The site on the target, a CsbD-like domain-containing protein from Desulfuromonadales, poses a problem of mixed chemistry. Its helices place arginines and a glutamate beside hydrophobic side chains, and its glycine-containing loops expose polar backbone. The binder, an antibody Fv, has to cover the nonpolar surface while giving those polar groups partners. All structures and outcomes here are computed, not measured.

Target sequence: MTNEELRARWHQLRGLAREFWGELTGDDVNFIGGQRELLVGKLEEKYGMSREEAEKQVEEFFNSVAGPEA

Starting design: VH: QVQLVQSGAEVKKPGSSVKVSCKASGYTFTNYNINWVRQAPGQGLEYLGIILTKIDRTNYNEKFKGRVTITADKSTSTAYMELSSLRSEDTAVYYCARQEAILDLVDDPFDVWGQGTMVTVSS VL: DVVMTQSPLSLPVTLGQPASISCRSSQSLDDGPESRDFYWFQQRPGQSPRRLIYQASKRSSGVPDRFSGSGSGTDFTLKISRVEAEDVGVYYCMQTLENPPTFGQGTKLEIK

A model of the two together, with the target as the first chain:
């Protein structure tokens, strides 16, 4: 998912993100605003994970919410 | 037709465990997550947790952390909730309810509930 | 946890008359331009809960248009324009903005 796609679809993704990352608050989700770097930064902050781990989890999240396979 | 069918009523002793099943039909199981909610007799609703069925990821209400385990079996389209170290306060009807997990379905959370499973904890 | 407070807790209504139920959250449920993490449920006697309203104001499929939801921030209202016998039950509000999701204590609607 591109940064442009993430921003455009954040209103759909935000609830799913809080389900995926239970430590994200409503204020966190509003702050992120569909910006990948802010999402990664909040994961580092809230979970104490490395940037590499946070980016890996962001990839896993996008794959998990992708539409049904053909 | 879309439905969630839960396992039958159970009577348990304090200190034991209970495992409630929730079988989904009429839709693609991994397109929806499964929430668990309970209702003590004559009381309101209390959230237990969720399983993200596509990837087996869970989030629990902190109140139940350490006692609740939620799992899913994709091959049978069935979610399970296990509650351990039962006390009389755990006597309740336990419900499963689905929630959209895929972007194209985003507008329909908690749309289908199971029929409920009565769990009675008594000595 | 976010506390959801309903009023009234008991609501006797004459058939054909309007009903109004309010729900107040202990913190704002705004999540951008709207309060999308707010829901109303109906639980008829002996049944599972049923979603009536999602995203504060949108009716679920199959819900009659006599039900309407409104509000934002901390104050939300469910209205029934003309109460019918089938509307008897307990109504719950719910927020999903903050984990864990939390429910109001319920409003029991009865026909007097």
């Amino acid at each position: 998912m591109t940064n442009e796609e993430l921003r455009a679809r954040w209103h759909q993704l935000r609830g799913l993100a809080r389900e995926f990352w239970g430590e994200l608050t409503g204020d966190d989700v509003n702050f992120i605003g569909g910006q990948r770097e802010l999402l990664v930064g909040k994961l580092e902050e809230k979970y104490g994970m490395s940037r590499e781990e946070a980016e890996k989890q962001v990839e896993e999240f996008f794959n998990s919410v992708a539409g049904p396979e053909a | 037709q879309v439905q969630l069918v839960q396992s039958g009523a159970e009577v348990k002793k304090p200190g034991s465990s209970v495992k409630v099943s929730c079988k989904a039909s009429g839709y693609t199981f991994t397109n929806y997550n499964i929430n668990w909610v309970r209702q003590a007799p004559g009381q309101g609703l209390e959230y237990l947790g969720i399983i993200l069925t596509k990837i087996d990821r869970t989030n629990y209400n902190e109140k139940f952390k350490g006692r609740v385990t939620i799992t899913a079996d994709k091959s049978t389209s069935t979610a399970y909730m296990e509650l351990s170290s039962l006390r009389s306060e755990d006597t309740a009807v336990y419900y499963c309810a689905r929630q959209e997990a895929i972007l194209d379905l985003v507008d329909d959370p908690f749309d289908v509930w199971g029929q409920g499973t009565m769990v009675t904890v008594s000595s | 946890d976010v506390v959801m407070t309903q009023s009234p807790l008991s609501l006797p209504v004459t058939l054909g008359q309007p009903a109004s139920i309010s729900c107040r959250s202990s913190q704002s449920l705004d999540d951008g331009p709207e309060s999308r993490d707010f829901y109303w449920f109906q639980q008829r006697p002996g049944q599972s809960p049923r979603r009536l309203i999602y995203q504060a104001s949108k009716r679920s499929s199959g819900v009659p248009d006599r039900f309407s939801g409104s509000g934002s921030g901390t104050d939300f209202t469910l209205k029934i324009s003309r109460v019918e016998a089938e509307d008897v039950g307990v109504y719950y509000c719910m927020q999903t903005l903050e984990n864990p999701p939390t429910f109001g204590q319920g409003t029991k609607l009865e026909i007097k």

Numbering runs sequentially along each chain and follows no antibody scheme. At the start, heavy-chain CDR-H2 gathers around target E19 and F20, and CDR-H3 reaches target R9, Q12, L13 and V65. The light-chain loops meet target R14, R18 and the stretch from G22 to G26. Each step modifies the working design, the best variant so far, and is compared with it.

Step 1. Heavy-chain R57V is predicted to make the binder far less potent at binding the target. In the starting design, this CDR-H2 arginine lies against target F20 and hydrogen-bonds to its backbone. Valine is short and has no side-chain donor, which may explain the loss, but the variant gives no reliable model of the complex to inspect. The arginine stays.

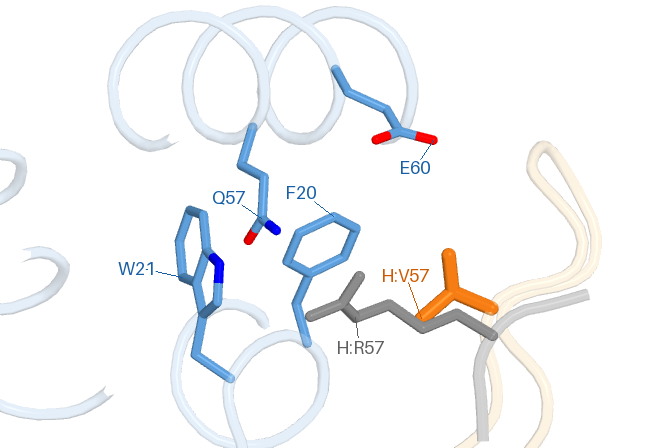
Heavy-chain R57V near target F20, W21, Q57 and E60, with the old side chain gray, the new one orange and target residues blue. In every panel, a dashed line is a polar contact in that particular model; the text follows the consensus of the predictions, so the two can differ.

Step 2. Predicted affinity for heavy-chain R57W/light-chain L97P: a steep decline from the working design. Again the binder cannot be placed with confidence. Tryptophan may be too rigid to reproduce the arginine's hold on target F20, and proline may distort CDR-L3 where the leucine's backbone bonds to target R18. Their effects cannot be separated, and neither is kept.

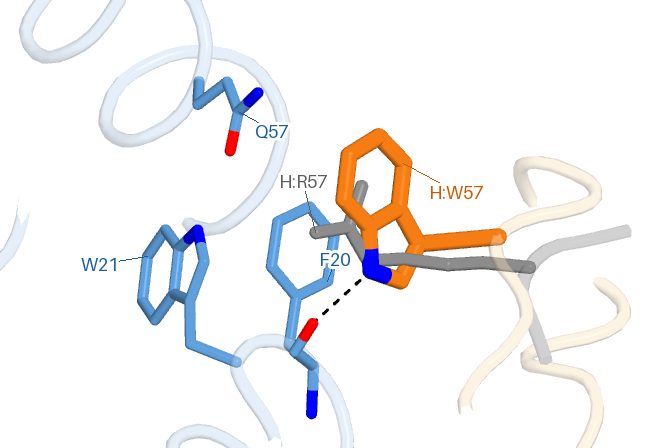
Heavy-chain R57W with target F20, W21 and Q57.

Step 3. Heavy-chain I55M is expected to leave affinity essentially intact. The CDR-H2 isoleucine rests on target F20 and S64, while methionine keeps S64 and exchanges F20 for E60. This looks like an even trade of packing surfaces by a longer, more flexible side chain. Isoleucine remains.

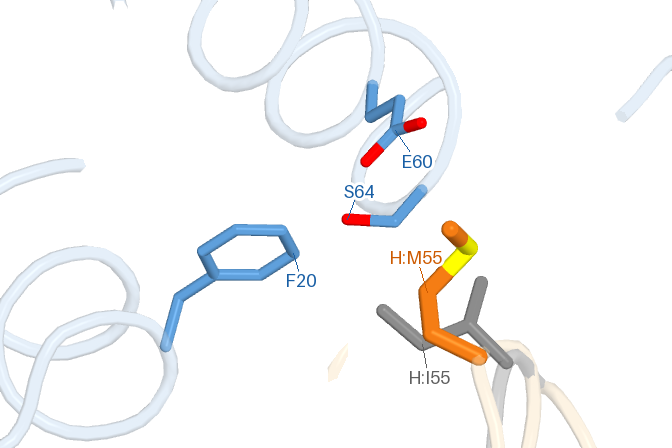
Heavy-chain I55M among target F20, E60 and S64.

Step 4. Light-chain L97W seems, in the model, to help binding greatly. The CDR-L3 leucine touches target G26 and bonds through its backbone to target R18. Tryptophan preserves both contacts, extends onto target D27 and adds a backbone-to-backbone hydrogen bond with G26. Glycine leaves the main chain exposed, so a broad, flat ring plausibly covers it better than a branched side chain. Light-chain D30 also gains a backbone bond to target N30, though some contacts elsewhere lapse. This becomes the working design.

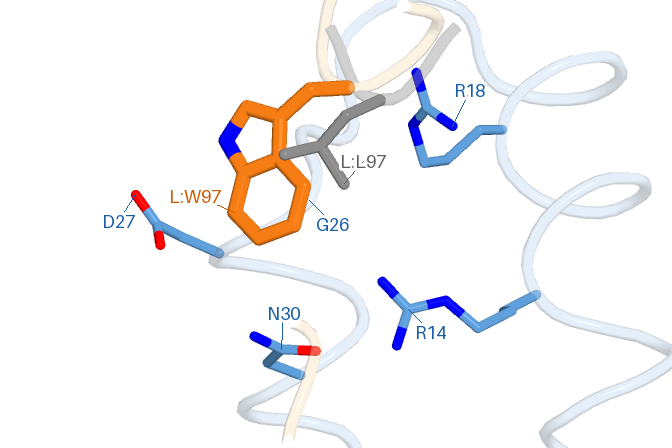
Light-chain L97W with target R14, R18, G26, D27 and N30.

Step 5. If heavy-chain E100P/L103I is introduced, binding is predicted to improve. Both positions lie in CDR-H3. Proline, like the glutamate before it, only grazes target L16 and E19. Isoleucine retains the leucine's packing against target R9, Q12 and L13 and its backbone bond to target V65. The contacts therefore do not explain the gain. Proline might stiffen the loop or relieve charge repulsion near target E19, but neither substitution is tested alone. Both carry forward.

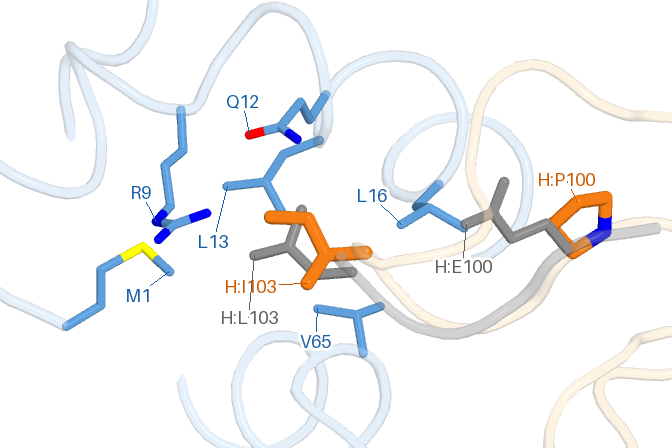
Heavy-chain E100P/L103I with target R9, Q12, L13, L16 and V65.

Step 6. Heavy-chain R57K is predicted to leave the binder about as potent as the working design. Lysine retains the packing and backbone hydrogen bond at target F20, but lacks the bond that arginine now makes to target Q57. A long side chain ending in a positive donor thus seems sufficient, with that extra bond dispensable. The working design keeps arginine.

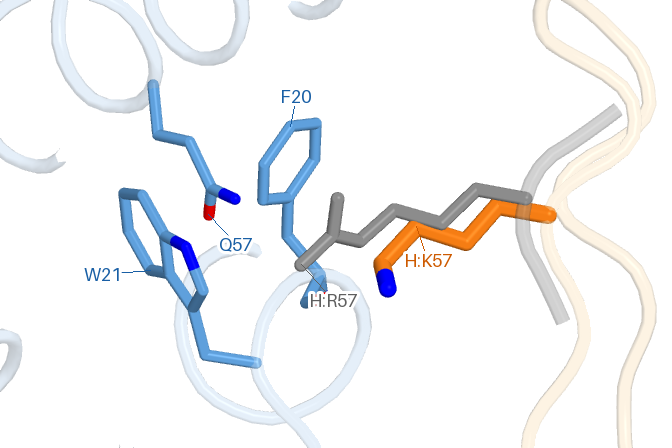
Heavy-chain R57K beside target F20, W21 and Q57.

Step 7. Computed affinity for heavy-chain R57I/I102Y: a large decline. Isoleucine still touches target F20 but loses the hydrogen bonds to its backbone and to target Q57. In CDR-H3, tyrosine adds target S64 and P68 to the existing contacts with V65 and G67, while heavy-chain K54 loses its hold on target S64. A missing donor at heavy-chain position 57 would fit the valine and lysine results, although the tyrosine may share the blame. The pair is set aside.

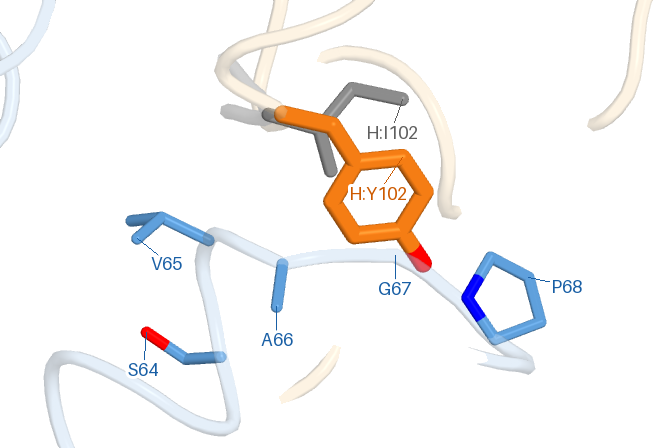
Heavy-chain I102Y along target S64, V65, A66, G67 and P68.

Step 8. Heavy-chain V106N is expected to leave affinity where it is. The CDR-H3 valine sits against target Q12 and L16, whereas asparagine makes no lasting contact with the target. This small hydrophobic contact apparently contributes little, a reminder that touching the target does not make a residue essential. Valine stays.

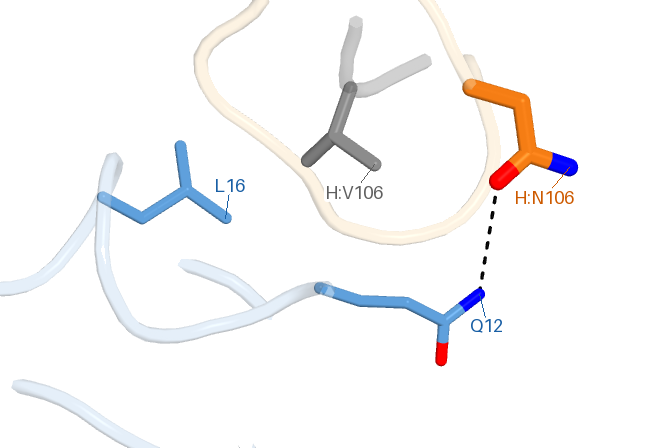
Heavy-chain V106N near target Q12 and L16.

Step 9. Light-chain W97F looks binding-neutral in the model. Phenylalanine still covers target G26, giving up the backbone bond there and the contact with target D27. In exchange it touches target N30 and restores a backbone bond to target R18 that the working design has lost. Read alongside leucine, this suggests that an aromatic face matters more than the particular ring. Tryptophan is retained.

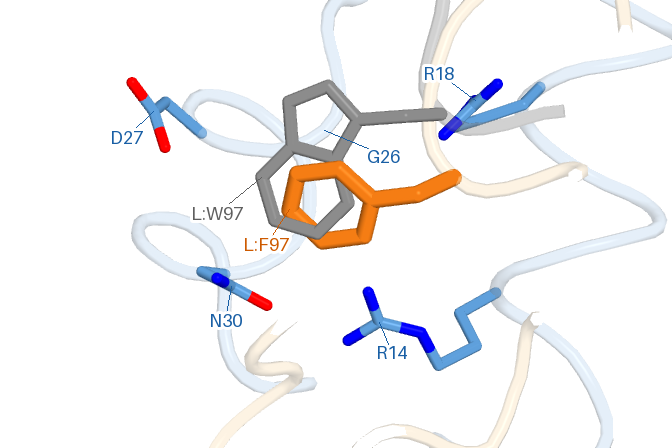
Light-chain W97F with target R14, R18, G26, D27 and N30.

Step 10. If heavy-chain L52F is introduced, predicted binding stays about the same. Either side chain packs from CDR-H2 against target E19 and F20, and the surrounding contacts show both gains and losses. The position seems to have room for a ring, but leucine may already cover the useful surface. The working design is unchanged.

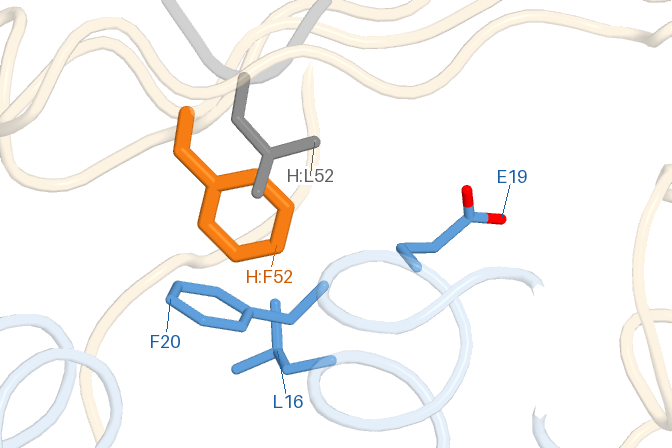
Heavy-chain L52F beside target L16, E19 and F20.

Step 11. Light-chain T96Q is predicted to render the binder less potent. This CDR-L3 residue bonds to target R18 through its backbone both before and after, so the longer side chain adds nothing directly. Nearby contacts rearrange: light-chain W97 loses its backbone bond to target G26, and light-chain D31 leaves target R14, while other contacts form. Compact threonine may support the loop's shape better, and it stays.

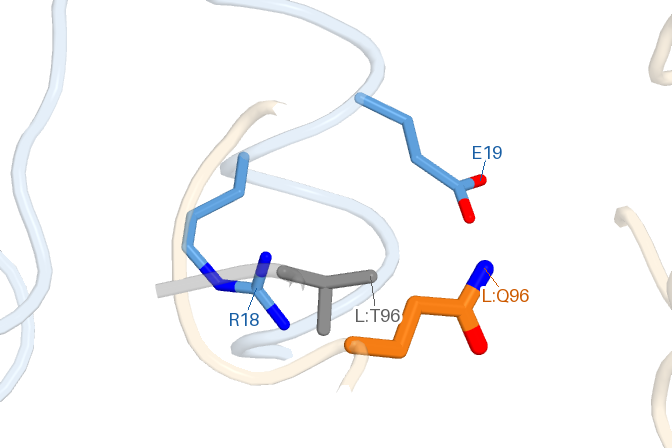
Light-chain T96Q near target R18 and E19.

Step 12. Modelled affinity for heavy-chain A101W/light-chain D31L: a decline from the working design. The CDR-H3 alanine hardly reaches the target, whereas tryptophan spreads over target L16, F20, F61, S64 and V65 and hydrogen-bonds to S64. In CDR-L1, leucine loses the aspartate's contact with target R14. Removing an acid beside that arginine may outweigh the new packing, or the large ring may itself strain the fit. Neither substitution is kept.

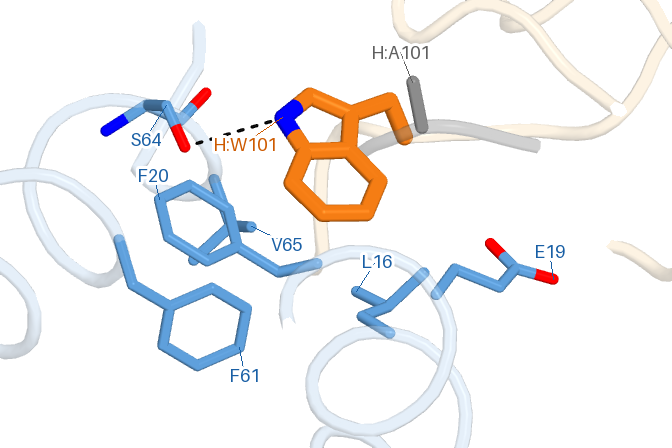
Heavy-chain A101W among target L16, E19, F20, F61, S64 and V65.

Step 13. Heavy-chain Q99S is expected to raise affinity. The CDR-H3 glutamine presses against target E19 and hydrogen-bonds to it, while serine scarcely reaches it. The only contact gained is between light-chain R36 and target H11, so the contacts offer little explanation. A smaller residue may ease crowding around target E19, which still has heavy-chain N33 as a hydrogen-bond partner. Serine enters the working design.

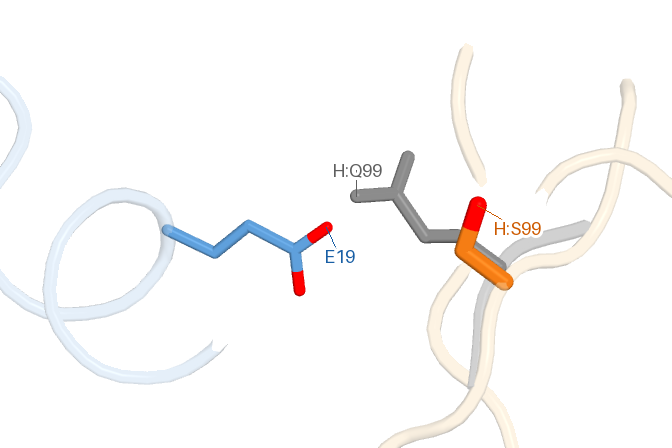
Heavy-chain Q99S beside target E19.

Step 14. Heavy-chain N33P/N59G seems, by prediction, to hurt binding badly. The CDR-H1 asparagine at position 33 hydrogen-bonds to target E19, and the CDR-H2 asparagine at 59 bonds to the backbone of target E19, F20 and G22. Proline and glycine make none of these bonds, and heavy-chain L52 also slips off target E19. Loss of this polar network is a likely cause, though either replacement could also alter backbone shape and their shares are unknown. Both asparagines stay.

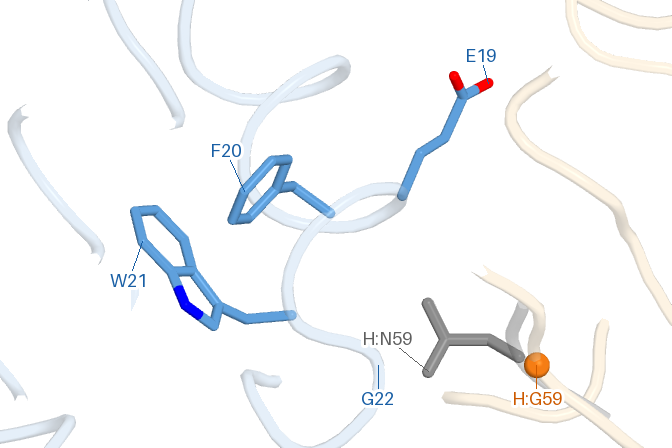
Heavy-chain N59G along target E19, F20, W21 and G22.

Step 15. With heavy-chain S99A, binding is predicted to stay about the same. Alanine, like serine, makes only glancing contact with target E19. The hydroxyl appears unnecessary, which supports small size as the reason serine is favored over glutamine. Serine remains in the working design.

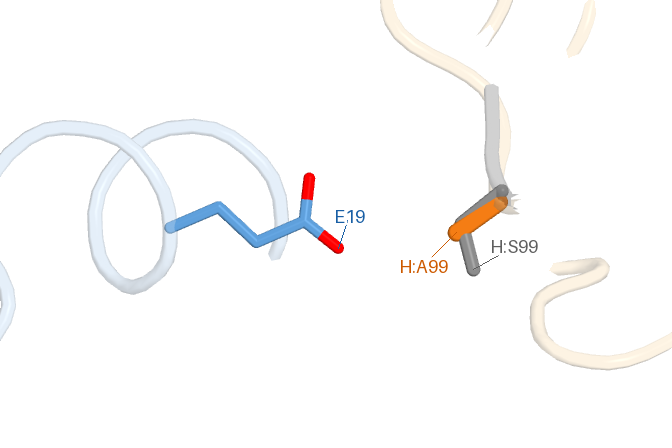
Heavy-chain S99A beside target E19.

Step 16. Heavy-chain K54E/light-chain D31Q is predicted to make the binder less potent. The CDR-H2 lysine lies against target S64 and donates a hydrogen bond to its backbone. Glutamate cannot donate that bond and has no persistent target contact. The light-chain glutamine still touches target R14 and hydrogen-bonds to it, but lacks the aspartate's complementary charge, and light-chain contacts with target G26, D27 and N30 shift. Either substitution could be responsible, and both are dropped.

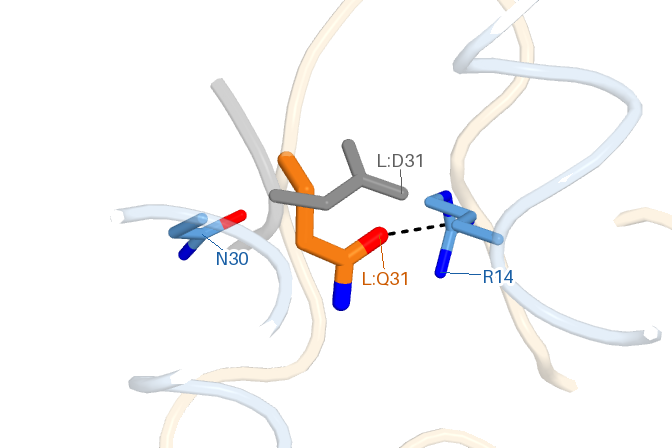
Light-chain D31Q with target R14 and N30.

Step 17. Predicted affinity for light-chain E98D: no real departure from the working design. Both acids rest against target T25 from CDR-L3. Aspartate adds a hydrogen bond to the backbone of target G26, while light-chain W97 trades target D27 for N30. These small adjustments appear to balance, and glutamate stays.

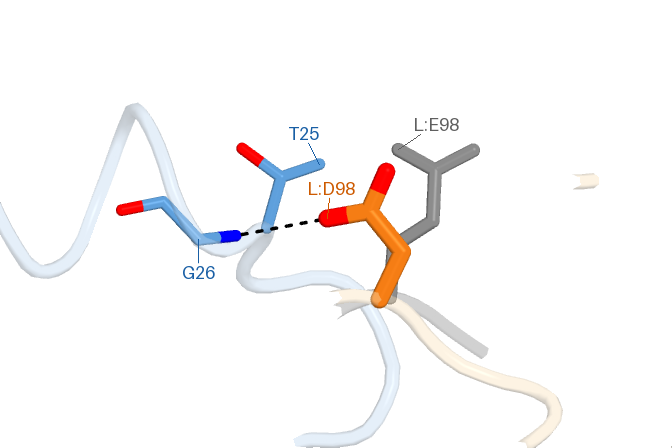
Light-chain E98D near target T25 and G26.

The best design overall is the one from step 13, carrying heavy-chain Q99S/E100P/L103I and light-chain L97W. It is predicted to bind far better than the start, and its interface is modelled with confidence.

Final design: VH: QVQLVQSGAEVKKPGSSVKVSCKASGYTFTNYNINWVRQAPGQGLEYLGIILTKIDRTNYNEKFKGRVTITADKSTSTAYMELSSLRSEDTAVYYCARSPAIIDLVDDPFDVWGQGTMVTVSS VL: DVVMTQSPLSLPVTLGQPASISCRSSQSLDDGPESRDFYWFQQRPGQSPRRLIYQASKRSSGVPDRFSGSGSGTDFTLKISRVEAEDVGVYYCMQTWENPPTFGQGTKLEIK

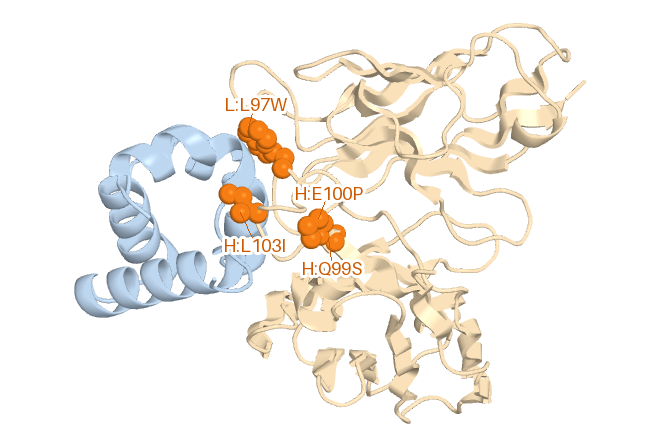
The final complex, with the target pale blue, the binder pale orange and the side chains that differ from the start as orange spheres.

Against this target, the predictions favor a heavy chain that surrounds target E19 and F20 with both packing and hydrogen bonds. Heavy-chain position 57 calls for a long, positive donor, arginine or lysine, that can lie against target F20 and reach its backbone. Heavy-chain N33 and N59 supply further polar partners, although they are tested only together. Hydrophobic residues at heavy-chain positions 52 and 55 complete the patch, with some freedom of shape.

On the light chain, the predictions favor an aromatic residue at position 97 over target G26, with threonine ahead of glutamine at position 96. In CDR-H3, they favor a small residue at heavy-chain position 99 and the combination of P100 and I103, with the isoleucine facing target R9, Q12 and L13. Heavy-chain position 106 tolerates asparagine, and light-chain position 98 accepts either acid. Keeping heavy-chain K54 near target S64 and light-chain D31 near target R14 is prudent, though that evidence comes from paired substitutions. The salt bridge from light-chain D37 to target R18 is present in both the starting and final models but is untested.

The predictions argue against short nonpolar residues at heavy-chain position 57, against removing both asparagines around target E19, and against assuming that more contact means better binding. The pairs that put a large ring at heavy-chain position 101 or 102 fare worse despite its added packing, while shrinking heavy-chain Q99 gives up a hydrogen bond and still raises predicted affinity.